Mutating a minibinder against a carboxypeptidase regulatory-like domain

The target was a carboxypeptidase regulatory-like domain-containing protein from Alphaproteobacteria.

Target sequence: MRFVLAGAARPSVALFAGALCACQSAAPPPPQGRFDPAEAAFIRREGETALKGQAFLRDPHGRVDVRYASGEVVRLIPATAYARARFAQFYGDKKFVPAQQAQSPTHDPDYLSFMRTTKADATGRFVFDKLAPGRYFVATQLTWTPAGRWLSEGGAMYDEVEVTGKESEPIRMILSGN

Starting binder sequence: NLDIDFEEFDFFNVDFYFKKQRKKFKKKLEKIMEEAERGNKESARRKLRQLRKEMKEFMRMMYQNLLRRLNQ

This is the structural model for those sequences.
Amino acid sequence: MRFVLAGAARPSVALFAGALCACQSAAPPPPQGRFDPAEAAFIRREGETALKGQAFLRDPHGRVDVRYASGEVVRLIPATAYARARFAQFYGDKKFVPAQQAQSPTHDPDYLSFMRTTKADATGRFVFDKLAPGRYFVATQLTWTPAGRWLSEGGAMYDEVEVTGKESEPIRMILSGN
Amino acid sequence: NLDIDFEEFDFFNVDFYFKKQRKKFKKKLEKIMEEAERGNKESARRKLRQLRKEMKEFMRMMYQNLLRRLNQ
């Protein structure tokens, strides 16, 4: 049996290996502007609103109806100007990025300290309690390996929500990349 | 699916995806070699054909990602 992996003893493989090494330094530049902690501070105040969501993707090949984000980390991020620029750079004009294309930009040191996280249950359901008024991004990821395949599919997804503080019921969200 | 702690990131990162896929292909190849050594030739040949198809697609993904990074 012959190995087909990169590293075959040919001169052209050295060029390919050199390009792979360059990937460590190829992270996209940070968005313009700086993270402003004062703009994010509202996420740390206790509010009265709950967000109840469900995260899933539809199988693009129709093999199953949905793939739930079971056990995945769900992120709640204050939608500051800095965060909005990051999400625009990462997602473009869509709510979904395939896993094989997901290149994360670098970020300011304090940015992620204002993030909240939770875990989705077996059917992709998640809750964020005690939300203060403000705008938030909700983000997660989901990958799976289809039966009979060895490559994983899926990607990253997000949506935006506004909390007014005047909600009479929990805010409902479908986090599905649409 | 992934064995990486994502609490330190706001986004999924393609480098984690490629790392996991490389590990998976390595393990699959090792198992095919073991099956062939045990005399399970038909199973090994079938899996080797699948490995070739899946690896072609994987290499295409890595190449496209590299092109995107070079054009950023």

No binding measurements enter this account; every structure and outcome is a prediction.

The first mutant, F11Y+F12L+Q50V+L66W, was predicted to grip the target far less firmly than the starting design, our initial baseline. In the binder's N-terminal loop, Phe11 had nestled among target Arg86, Phe87, Phe90 and Tyr91, and Phe12 against Ala99, Ala102 and Gln141. In helix 2, Gln50 had hydrogen-bonded to the backbone of target Gly148, which valine's side chain cannot do, and Leu66 had touched target Ala19. No reliable pose emerged, and no single mutation could be blamed.

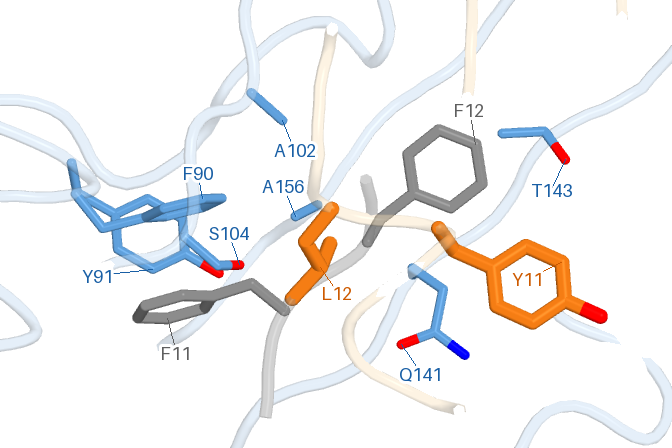
F11Y and F12L near target Phe90, Tyr91 and Gln141, with old side chains in gray, new ones in orange and target residues in blue. The close-ups each come from a single predicted structure, whose polar contacts are dashed; the text follows the consensus of the predictions, so the two can differ.

In silico, E57R lowered affinity. Glu57, in binder helix 2, had rested on target Leu151. The arginine lay against target Arg149 instead, and repulsion between the positive charges may explain why the binder shifted and its Gln21 lost a hydrogen bond to target Ser152.

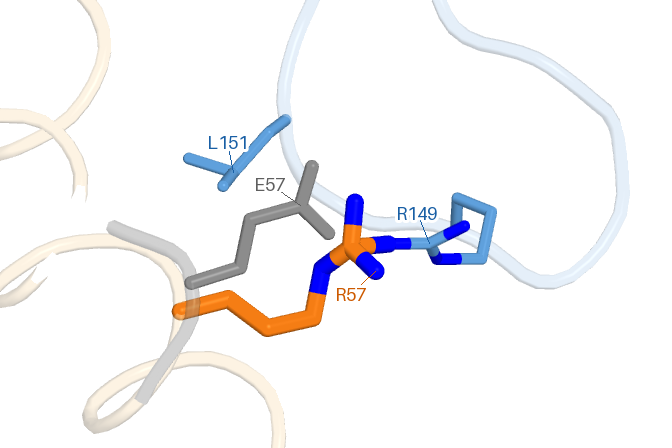
E57R beside target Arg149 and Leu151.

Where N1L was made, predicted affinity slipped. Neither asparagine nor leucine made lasting contact from the binder's N-terminus. The pose moved and binder Arg22 met target Leu20, but the contacts did not explain the decline.

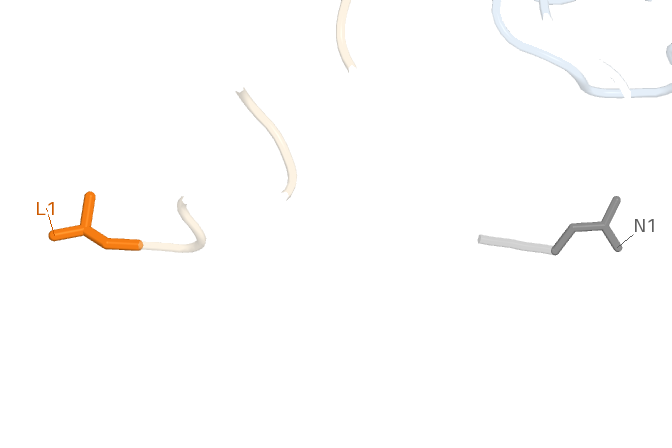
N1L, with the old binder overlaid on the new pose and no target residue near enough to draw.

With E57W, the modelled association deteriorated sharply. Tryptophan still touched target Leu151, but the binder shifted, and despite new contacts elsewhere its loop lost the bonds from Phe9 to target Arg75 and from Asp10 to target Arg86 and Tyr111. Both replacements of Glu57 were bulkier and removed a negative charge near target Arg149, so either property could have mattered.

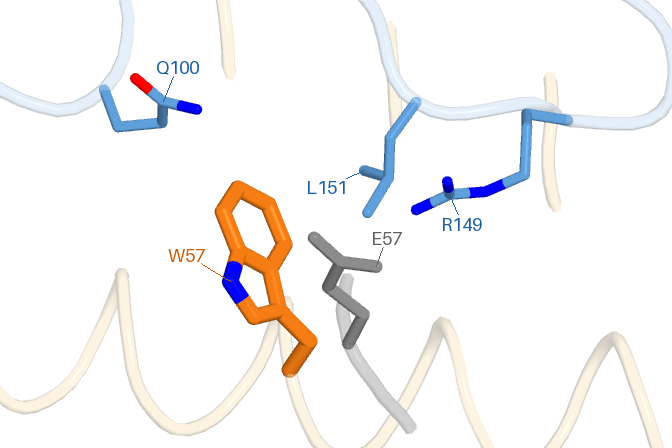
E57W with target Gln100, Arg149 and Leu151.

F11R yielded a binder computed to hold the target much less firmly. Phenylalanine had filled a largely aromatic pocket, whereas arginine found no steady partner, and the neighboring loop bonds to target Arg75, Arg86 and Tyr111 disappeared as the pose changed. The pocket probably needed a nonpolar ring, and target Arg86 would make a positive charge especially unwelcome.

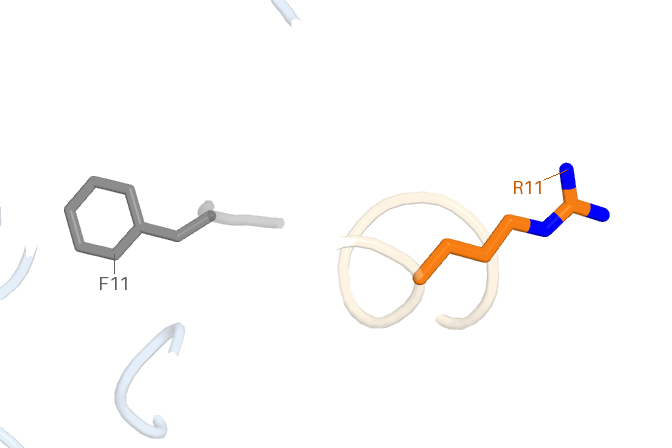
F11R, with the old binder superimposed on the new pose and no target residue within drawing range.

The calculations gave N13L+Q21Y+M33L+K47A much lower affinity and no trustworthy pose. Binder Asn13 had touched target Ser104, Met33 had met target Met1 and Phe3, and Lys47 had grazed target Trp150. Gln21, in binder helix 1, had lain against target Leu151 and hydrogen-bonded to Ser152. Tyrosine may have been too large there, but its effect was not isolated.

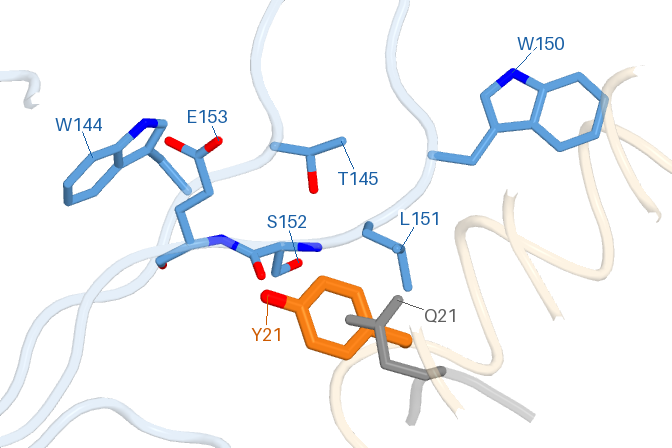
Q21Y overlaid on the earlier pose, near target Trp150, Leu151 and Ser152.

Once M61G was made, predicted affinity fell steeply, and the binder could not be placed with confidence. Met61 had reached from binder helix 2 to target Gln100. Glycine removed that side chain and is a poor helix former, so both packing and helix stability may have suffered.

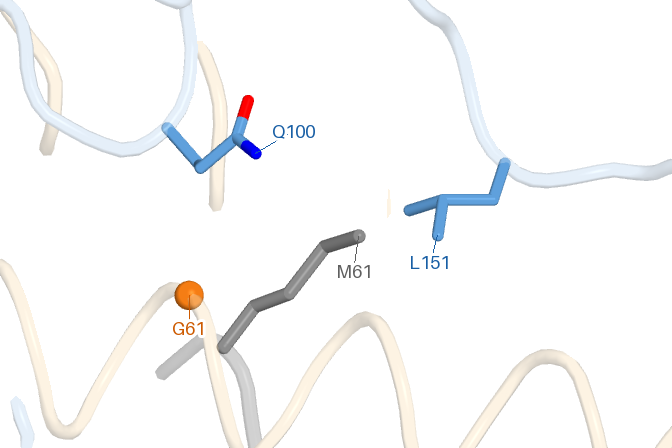
M61G near target Gln100 and Leu151.

With E54P, the computed association became far weaker. Glu54, in binder helix 2, had formed a salt bridge with target Arg149 and a hydrogen bond to the Leu151 backbone. Proline kept only the contact with target Trp150, and in the shifted pose binder Gln50 lost its bond to target Gly148. Proline probably strained the helix as well.

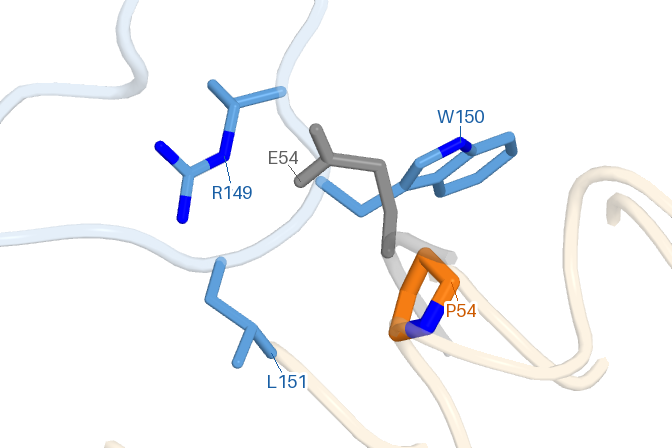
E54P facing target Arg149, Trp150 and Leu151.

F25N produced a binder expected to grip far more weakly, with no dependable pose. Phe25, in binder helix 1, had covered target Trp150 and Leu151. A small, polar asparagine presumably could not bury these hydrophobic side chains as the ring had.

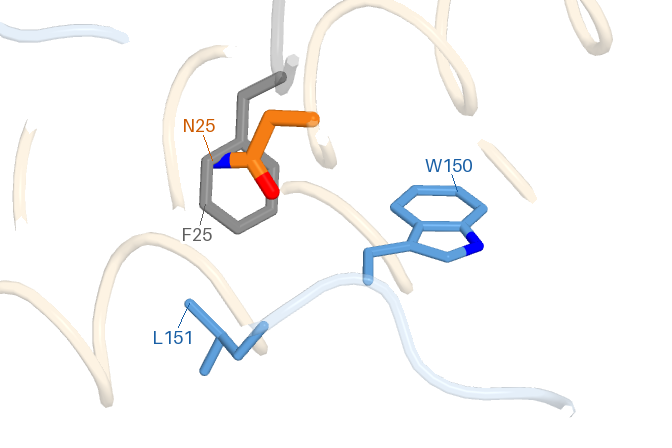
F25N laid onto the earlier pose beside target Trp150 and Leu151.

In silico, F11H+F25W+E54D+F58I greatly reduced affinity and left the binding mode unresolved. On the binder, the ring at 11 became more polar in its aromatic pocket, the ring at 25 grew beside target Trp150, the acid at 54 had less reach toward target Arg149, and the ring at 58 that had touched target Leu151 was gone. These modest-looking changes failed together, with their individual costs unknown.

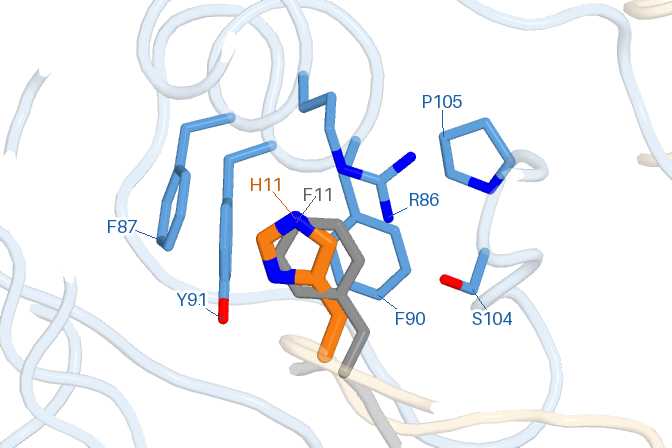
F11H among target Arg86, Phe87, Phe90 and Tyr91.

Where Y17N was introduced, modelled affinity dropped a long way, again without a credible pose. Tyr17, in binder helix 1, had packed against target Ala99, Gln100 and Ser152 and hydrogen-bonded to the Ser152 backbone. Asparagine can also form hydrogen bonds, but probably lacked the reach and surface to fill this site.

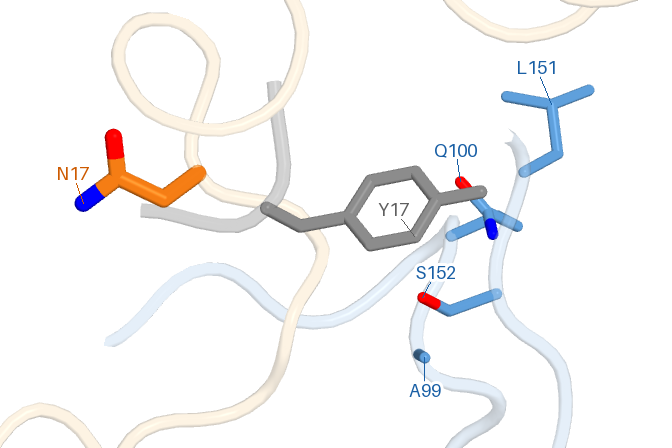
Y17N near target Ala99, Gln100 and Ser152.

With K47L, the predicted association improved, and this mutant became the baseline. Like lysine, leucine only brushed target Trp150 from binder helix 2. Elsewhere, binder Gln50 gained a hydrogen bond to that tryptophan, while binder Lys24 stopped packing on it and Gln21 lost its bond to target Ser152. A nonpolar neighbor may have suited Trp150, though so light a contact was weak evidence.

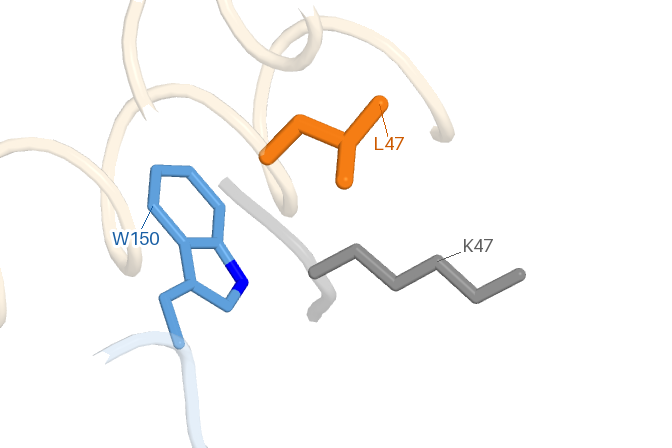
K47L beside target Trp150.

F6W+F12P+Y17F+K53A yielded a binder predicted to grip more firmly than the K47L baseline, and all four mutations were carried forward. Binder Trp6 kept the backbone hydrogen bond to target Arg75. Pro12 retained target Gln141 and exchanged Ala99 and Thr143 for Phe90 and Ala156, perhaps also stiffening the binder loop. Phe17 kept tyrosine's packing without its hydrogen bond, which suggested, alongside Y17N, that the ring mattered more. Binder position 53 made no steady contact before or after. A salt bridge also appeared between binder Glu7 and target Lys119. The gain could be credited only to the set.

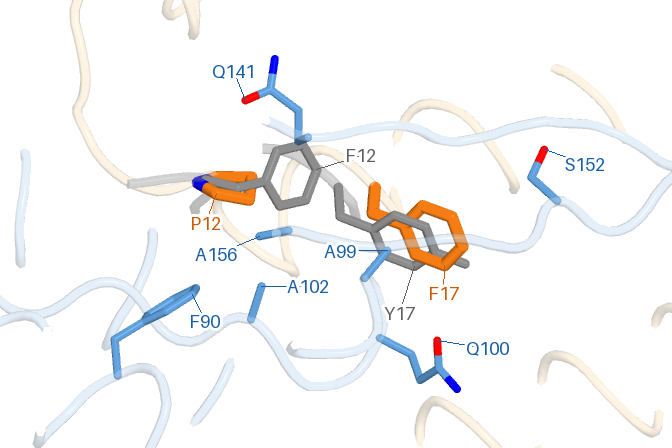
F12P and Y17F with target Phe90, Ala99, Gln100, Gln141, Ser152 and Ala156.

By calculation, V14S+K24T+F25L+K28W lowered affinity drastically. All four lay in binder helix 1. Ser14 added hydrogen bonds to target Ala102 and Gln103, and Trp28 spread from target Trp150 onto Gly148 and Arg149. However, Thr24 lost lysine's hydrogen bonds to target Thr145, Ser152 and the Trp150 backbone, and Leu25 no longer reached target Leu151. The binder moved and lost the bond from its Trp6 to target Arg75. The new contacts apparently could not repay these losses.

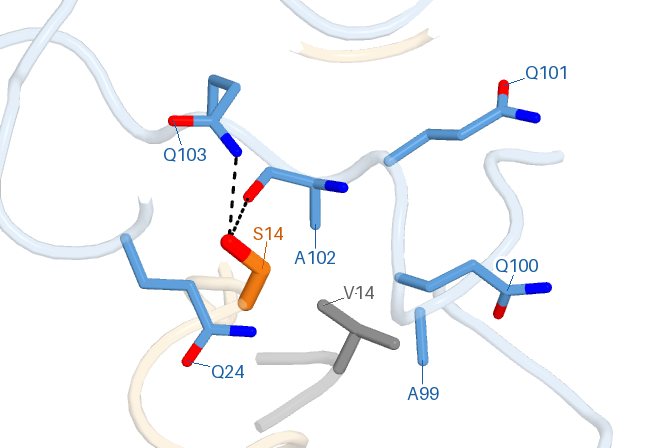
V14S near target Gln100, Ala102 and Gln103.

Where K28A was made, predicted affinity climbed, giving a new baseline. Alanine, in binder helix 1, touched target Trp150 as lysine had, and binder Glu54 gained contact with target Leu151. A small, helix-favoring residue may have let the binder settle more comfortably around the tryptophan.

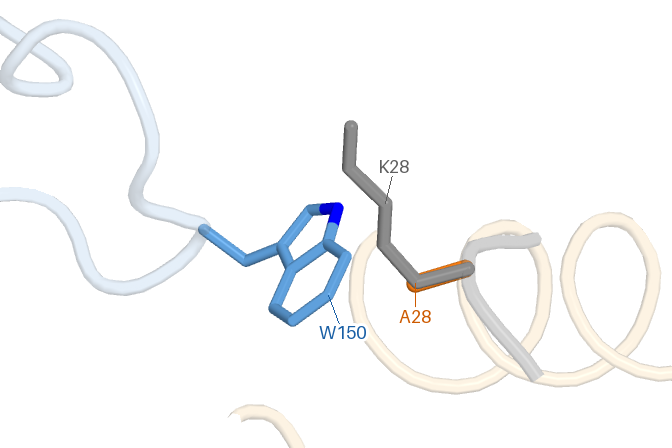
K28A against target Trp150.

With L2F+E7D+K24M+A28L, the modelled association worsened greatly. Binder position 2 stayed free of lasting contacts, and Asp7 skimmed target Leu112, Met115 and Thr117 where glutamate had skimmed Arg75. Binder Leu28 still touched target Trp150. Met24 packed against target Thr145 and Trp150 but made none of lysine's hydrogen bonds, and the displaced binder again lost its bond from Trp6 to target Arg75. Both mutants that replaced Lys24 also enlarged residue 28, so those effects remained entangled.

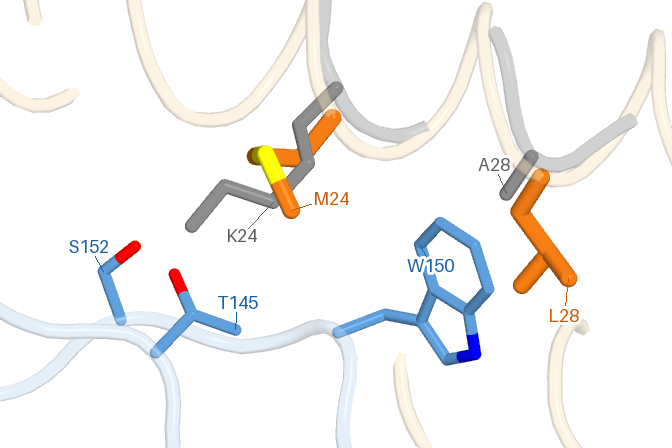
K24M and A28L near target Thr145, Trp150 and Ser152, with the old binder overlaid on the new pose.

The best design overall carried F6W+F12P+Y17F+K28A+K47L+K53A. It was predicted to bind far better than the start, with a confidently modelled interface.

Final binder sequence: NLDIDWEEFDFPNVDFFFKKQRKKFKKALEKIMEEAERGNKESARRLLRQLRAEMKEFMRMMYQNLLRRLNQ

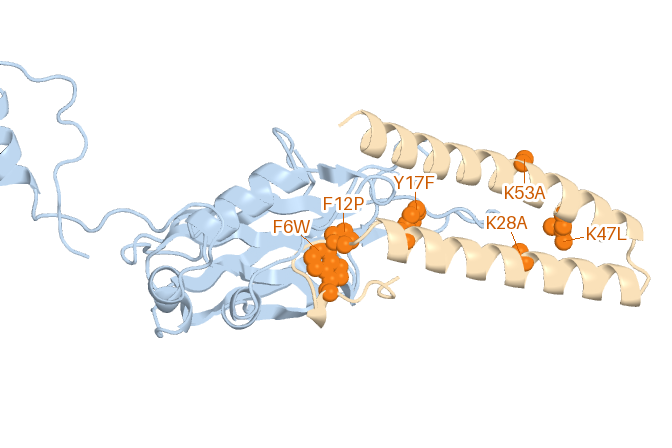
The whole final complex, with the target in pale blue, the binder in pale orange and side chains that differ from the start as orange spheres.

Taken together, the predictions favored a binder anchored in two main places. In its loop, Phe11 filled the pocket of target Phe87, Phe90 and Tyr91, acidic Asp10 paired with target Arg86 and Tyr111, and the backbone at 6 and 9 bonded to target Arg75. Trp6 and Pro12 fitted this arrangement, although neither was tested alone. Its helices enclosed target Trp150 and Leu151, where the predictions favored phenylalanine at binder position 25, a small residue at 28, leucine at 47 and glutamates at 54 and 57, probably with Lys24 supplying hydrogen bonds. Between these anchors, target Gln100 was best met by an aromatic ring at binder position 17 and a substantial side chain such as methionine at 61.

The predictions argued against positive charge at binder positions 11 and 57, tryptophan at 57, small polar replacements for the rings at 17 and 25, and proline at 54 or glycine at 61 within helix 2. New contacts were a poor bargain when they came with a shifted pose that broke the loop's hold on target Arg75.